# Antibody variants against the anti-sigma F factor antagonist

The target is the anti-sigma F factor antagonist from Eubacteriales. Its site is a mostly helical surface that mixes basic and hydrophobic side chains.

Target sequence: MKFELARSGNLLIVQVAGELDHHFADEIRMRIDAEIMKPPVRNILFDFNRLSFMDSSGIGMIMGRYKKIKALGGKAWIICNNPNATRILEMSGVFKFIEKCRDVHDAV

Starting antibody Fv: VH: EVQLVQSGAEVKKPGSSVKVSCKASGYTFTSYWMHWVRQAPGQGLEWIGEIYPGYGVTNYNQKFKDRATLTVDKSTSTAYMELSSLRSEDTAVYYCAREKDTDDGFQLFDIWGQGTLVTVSS VL: DIQMTQSPSSVSASVGDRVTITCKASQGIFFFVAWYQQKPGKSPKLLIYAANNRMSGVPSRFSDSGSGTDFTLTISSLQPEDFATYFCQQILGPSSTFGGGTKVEIK

Here is the predicted structure of the unmutated complex.
């Protein structure tokens, strides 16, 4: 698993490649949380196009970061075209609160 | 010791409003989501809404969004729930509850107030 | 919103009995369910969440199981102090939703 963080104005973009499991979820939590503490981050977008697998720890990481952004009054988005990750996300119910989008341009 | 202490029981007429207080102690009030949940006599639990005291961000159950107002006073570590346009079906015990701080943001209510009975009768 | 349908509404049981309470989510939520105990005249008490994360002081006779949409709380050997109403909750949000409750009564 590897990941990259990027900023576009007040949007934090999180790209994840490979398997997001309980081991790597903790590392991603710490890195994202450090960025959320820096102004002017207010919104978050998860780019999971290169995600090959995710378990419940990954869902917990997503929801916890959504909750932190929500506490700031911001919004969260997910880009995911991977069938396995999409199915996991759909079964978890996260798309009730986090908008699925096709690319970064849909995150407004 | 972590505690949530609520205001006393109230009797209200239909059409009026009620404001229930919830004073927190023993923890950092501004760092935990606070929730409001009610329970009609002999019934289950119904979520009203939540507030994050640090920034004042609120979310409401759609059923209550036009009648409920959640506020906080950070200086007294006190949360408030106001419900307007009361009806007899609003008769219930009203609880404040603290959301447990987990890194995953689960809505786990680990500390509850003692409850406030609000009775709405003509 | 994710709806939680809990059954049975009540169960009569004797001390030592195995009691099983079920909860069904209107859509998949993985293991993200919590269970509360409420005794008459008291506030609910968080017992267990997300696949057997028991709160401090909760006896091991309480366990949960299930994933996806179907969840159970099991009391393996009912004790007198377990006489209460039990609620499930989906814990992801954004609206917190509870099951209708199961009252456990002594036969």

Every structure and outcome here is a computational prediction, with nothing measured in a lab. H: and L: mark the binder's heavy and light chains, target residues have no prefix, and numbering is sequential along each chain. Each design is built on and compared with the running best, initially the starting Fv.

## Design 1

Q: In CDR-L1, L:Q27 rests against K96, and L:G28 grazes M91, S92 and G93. Does L:Q27D with L:G28Q favour or disfavour binding?

A: The pair disfavours predicted binding. No reliable pose emerges, and neither mutation can be blamed individually.

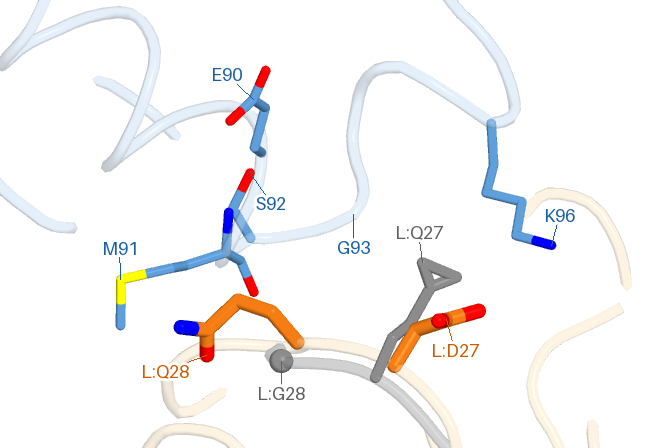
L:Q27D and L:G28Q are overlaid on the earlier pose near M91, S92, G93 and K96, with old side chains gray, new ones orange and target residues blue. Throughout, dashed lines are the polar contacts of just the one model drawn; the description keeps to bonds found in a majority of the models.

## Design 2

Q: The backbone of H:D103, in CDR-H3, hydrogen-bonds to R65. Is H:D103P likely to hurt the interaction?

A: Yes, it is predicted to hurt. The pose is uncertain, but proline restricts the backbone and removes its amide hydrogen, which may disturb this loop.

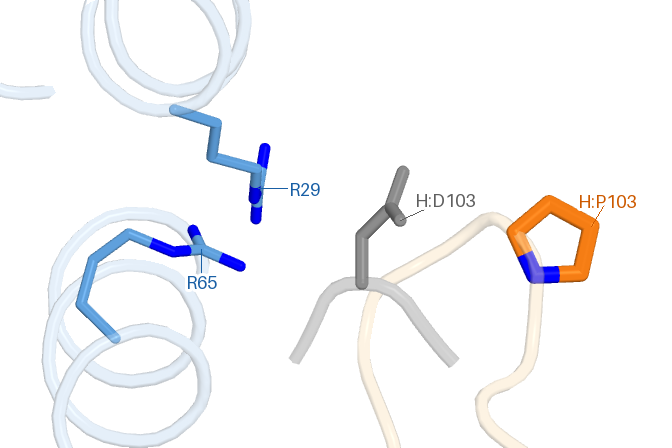
H:D103P is overlaid on the earlier pose beside R29 and R65.

## Design 3

Q: H:E50 in CDR-H2 forms a salt bridge with K70, while H:D103 bonds to R65. What happens to binding with H:E50R and H:D103H?

A: Predicted binding falls sharply, leaving no dependable pose. Arginine may repel K70, though its effect cannot be separated from the histidine's.

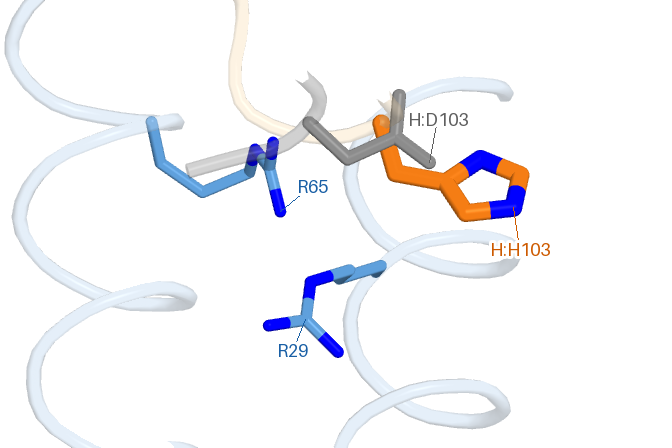
H:D103H is shown with R29 and R65.

## Design 4

Q: H:Y52 in CDR-H2 lies against A71. Does H:Y52S favour or disfavour binding?

A: It strongly disfavours computed binding. The new contacts are uncertain, but serine is probably too small to cover A71 as the ring does.

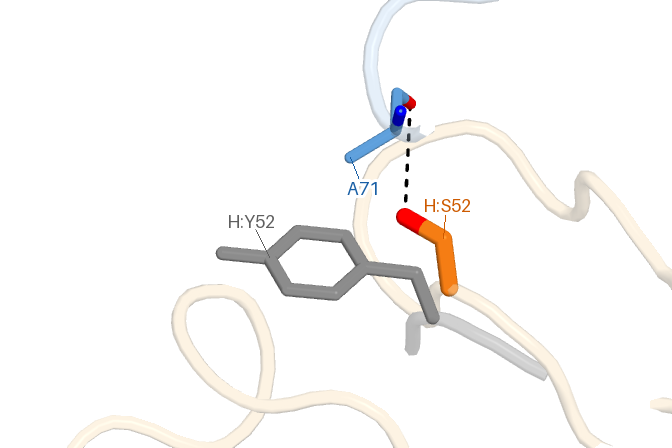
H:Y52S is shown with A71.

## Design 5

Q: H:D103E lengthens the acidic residue whose backbone bonds to R65. Is it likely to hurt the interaction?

A: Yes, the predicted loss is large, with no settled pose. Charge alone seems insufficient, so aspartate's shorter shape may matter.

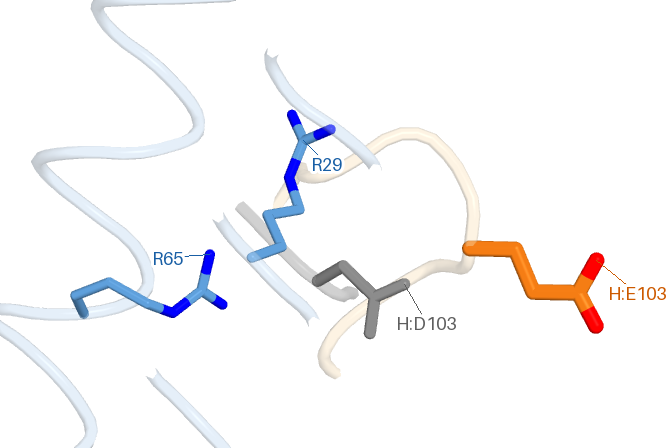
H:D103E is overlaid on the earlier pose near R29 and R65.

## Design 6

Q: L:G93 in CDR-L3 only brushes F97. What happens to binding with L:G93L?

A: Predicted binding stays about level, and the mutation is not kept. Leucine meets the target's G93, V94 and F97, and L:Q27 gains hydrogen bonds to the M91 and S92 backbone. However, H:E50 trades K70 for K67, and H:G105 loses its backbone bond to K67, so gains and losses may cancel.

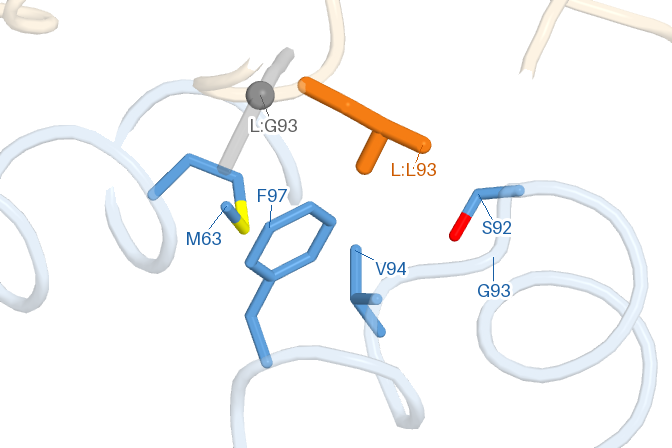
L:G93L is shown with the target's G93, V94 and F97.

## Design 7

Q: H:Y55 in CDR-H2 leans on L72, and H:D103 bonds to R65. Does H:Y55F with H:D103Q favour or disfavour binding?

A: The pair strongly disfavours predicted binding and yields no trustworthy pose. A hydroxyl and a charge disappear together, so this design alone cannot identify the cause.

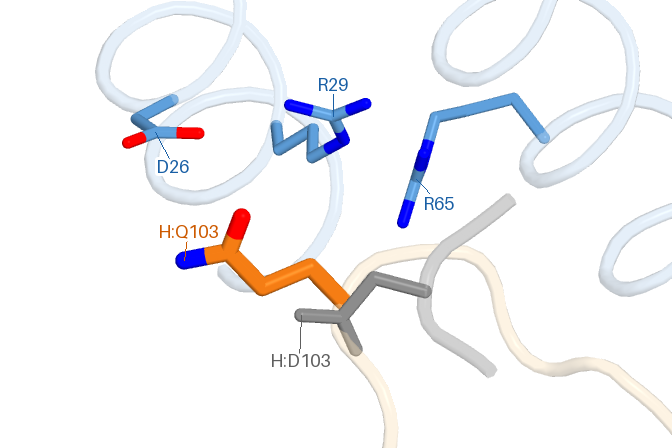
H:D103Q is shown with D26, R29 and R65.

## Design 8

Q: Is H:Y55F alone, at the L72 contact, likely to hurt the interaction?

A: No, the modelled interaction stays about the same, and the running best is unchanged. Phenylalanine still covers L72, although H:G105 loses its bond to K67. The hydroxyl looks dispensable, which implicates H:D103Q in design 7.

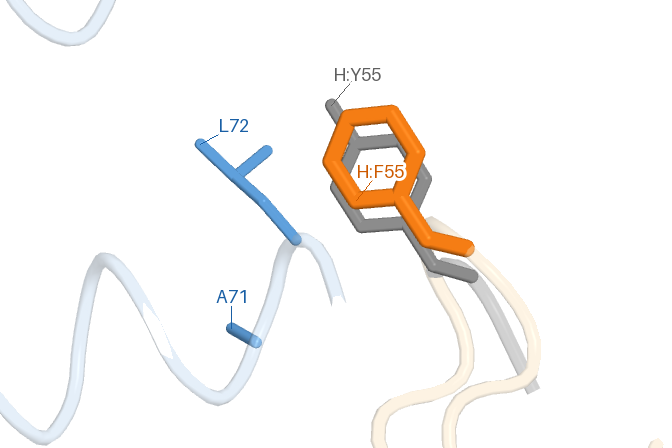
H:Y55F is shown with A71 and L72.

## Design 9

Q: H:D104 in CDR-H3 forms a salt bridge with R29, sits against G60 and shares a backbone hydrogen bond with G64. What happens to binding with H:D104L?

A: Computed binding drops steeply. No clear pose results, but leucine cannot pair with R29, a plausible cause.

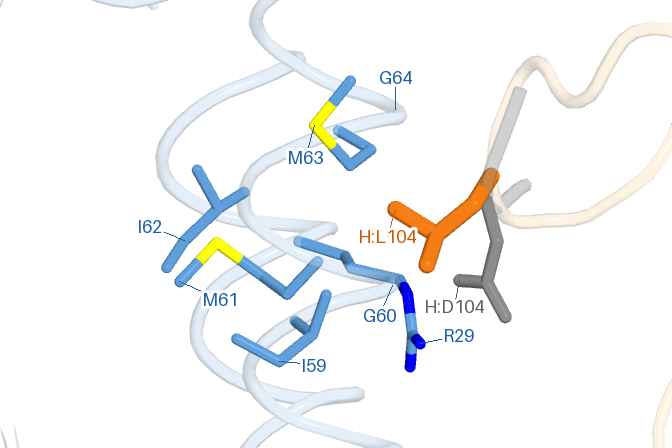
H:D104L is overlaid on the earlier pose near R29, G60 and G64.

## Design 10

Q: H:D104 pairs with R29, and L:G93 skims F97. Is H:D104N with L:G93L likely to hurt the interaction?

A: Yes, it is predicted to hurt badly, and the pose is unresolved. Since L:G93L alone changes little, the likelier cause is asparagine, which resembles aspartate but lacks its charge.

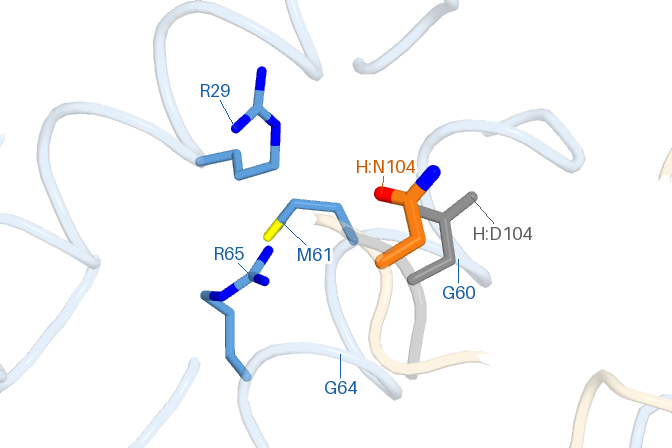
H:D104N is shown with R29, G60, G64 and R65.

## Design 11

Q: L:F32 in CDR-L1 presses against S56 and I59. Does L:F32L favour or disfavour binding?

A: It disfavours predicted binding. The contacts cannot be placed reliably, but leucine may cover this patch less well than a flat ring.

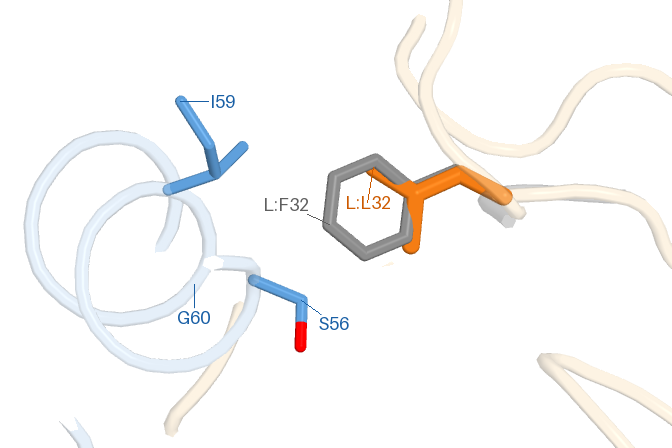
L:F32L is shown with S56, I59 and G60.

## Design 12

Q: H:D103G removes the side chain where the backbone bonds to R65. What happens to binding?

A: Predicted binding decreases greatly, without a credible pose. Glycine may loosen the loop, and the losses with every replacement suggest that both aspartate's shape and its charge matter.

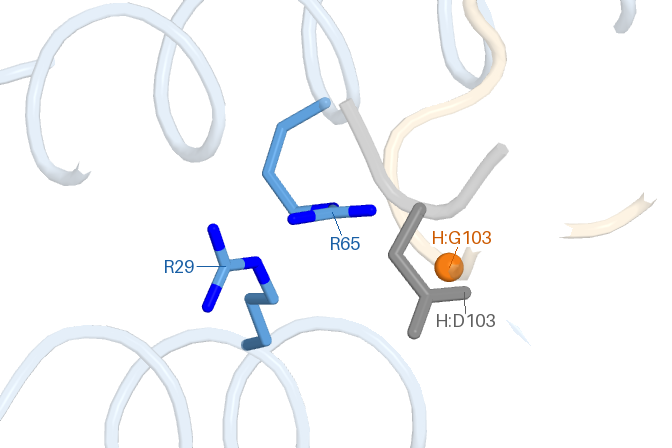
H:D103G is shown with R29 and R65.

## Design 13

Q: H:D104 contacts R29, G60 and G64. Does H:D104Y favour or disfavour binding?

A: It strongly disfavours modelled binding. The pose is doubtful, but tyrosine gives up the charge and may also crowd the helix.

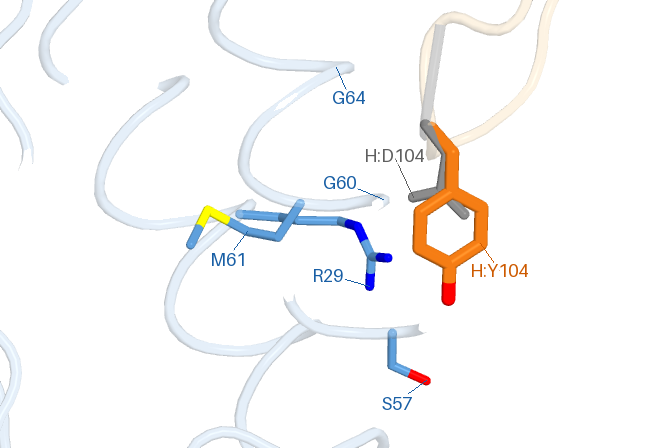
H:D104Y is overlaid on the earlier pose near R29, G60 and G64.

## Design 14

Q: H:D104 pairs with R29, while L:F32 covers S56 and I59. Is H:D104V with L:F32N likely to hurt the interaction?

A: Yes, a large loss is predicted, with no reliable pose. Removing the acid and removing the ring could both contribute.

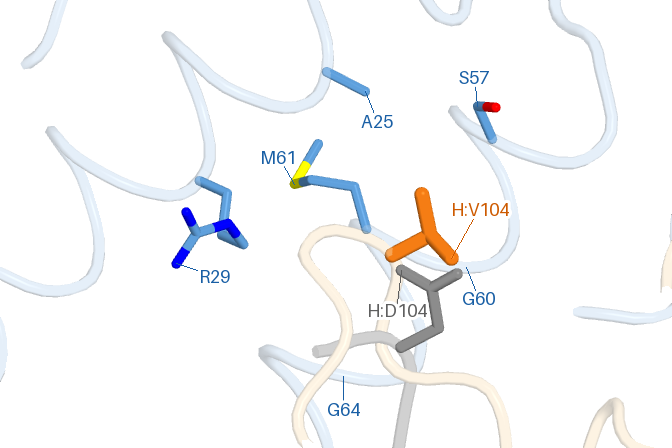
H:D104V is shown with R29, G60 and G64.

## Design 15

Q: H:N59 in CDR-H2 scarcely reaches K70, and L:S95 in CDR-L3 has no consistent target contact. What happens to binding with H:N59Y and L:S95E?

A: Predicted binding increases greatly, and both mutations enter the running best. Tyrosine lies along K70 and hydrogen-bonds to its backbone, while H:V57 now meets G73. Glutamate makes no lasting contact here, though its charge may suit this basic site. The contacts point toward tyrosine, but neither mutation is tested alone.

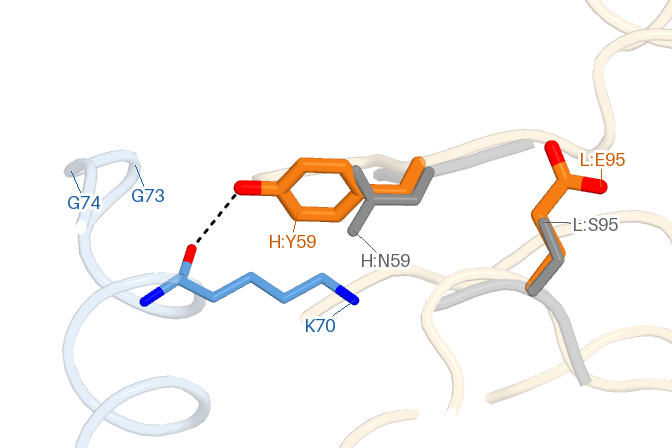
The design with H:N59Y and L:S95E is shown near K70, G73 and G74.

## Design 16

Q: L:F31 in CDR-L1 rests on S56. Does L:F31H favour or disfavour binding?

A: It favours predicted binding and is carried forward. Histidine only grazes S56, so the contacts do not explain the gain. A more polar ring may suit the edge of the interface.

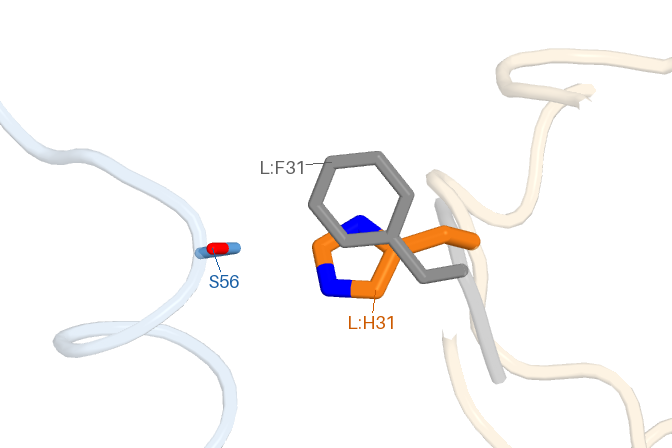
L:F31H is shown with S56.

## Design 17

Q: L:G93 still makes only glancing contact with F97. Is L:G93L likely to hurt the interaction in this running best?

A: No, it is predicted to help, and it is kept. Leucine settles against the target's G93 and F97. H:D104 gains a salt bridge with R65, framework residue L:D1 gains one with K96, and L:Q27 bonds to the M91 backbone. Meanwhile L:F30 leaves S92 and L:F32 leaves I59. The contrast with design 6 suggests that the benefit depends on the intervening mutations.

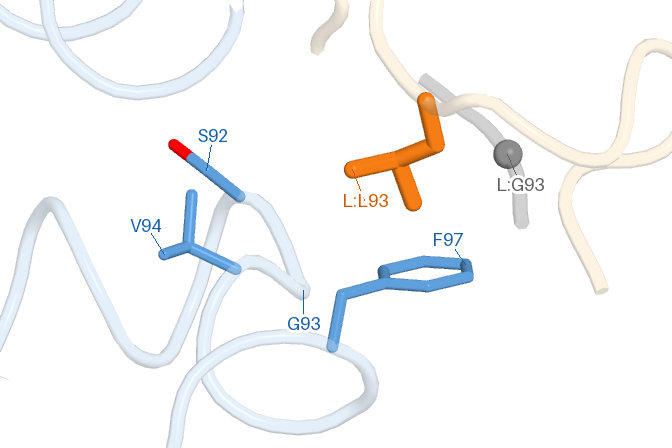
L:G93L is shown with the target's S92, G93, V94 and F97.

## What this target wants

Design 17 is the best overall, carrying H:N59Y, L:F31H, L:G93L and L:S95E. Its predicted binding is far better than the start's, and its interface is confidently modelled.

Final sequences: VH: EVQLVQSGAEVKKPGSSVKVSCKASGYTFTSYWMHWVRQAPGQGLEWIGEIYPGYGVTYYNQKFKDRATLTVDKSTSTAYMELSSLRSEDTAVYYCAREKDTDDGFQLFDIWGQGTLVTVSS VL: DIQMTQSPSSVSASVGDRVTITCKASQGIFHFVAWYQQKPGKSPKLLIYAANNRMSGVPSRFSDSGSGTDFTLTISSLQPEDFATYFCQQILLPESTFGGGTKVEIK

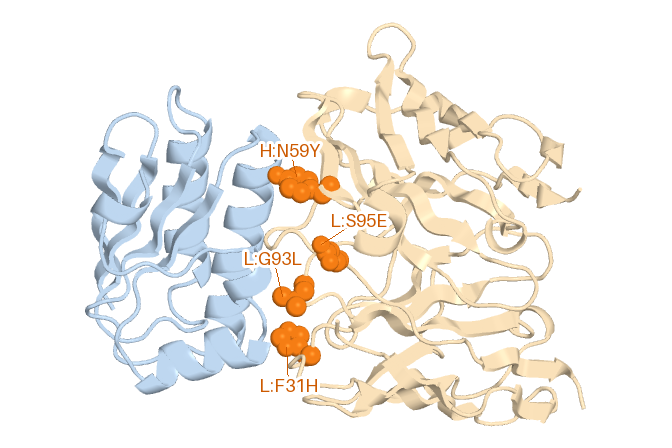
The final complex shows the target in pale blue, the binder in pale orange and the mutated side chains as orange spheres.

The predictions favour acids facing the target's basic residues, most clearly aspartate at H:D103 and H:D104, beside R65 and R29. In the final model, H:E50 pairs with K67 and K70, H:E99 with K67, and L:D1 and L:E95 with K96.

They also favour aromatic rings along the helices: H:W33 and H:Y52 at A71, H:Y59 at K70 (tested only alongside L:E95), and L:F30 and L:F32 at S56. Either tyrosine or phenylalanine serves at H:Y55, while histidine is preferred to L:F31. Nonpolar L:L93 and L:P94 cover F97, though the leucine helps only in the later background.

The changes to avoid are replacing H:D103 or H:D104, even conservatively, swapping the rings of H:Y52 or L:F32 for smaller side chains, and possibly reversing the charge of H:E50.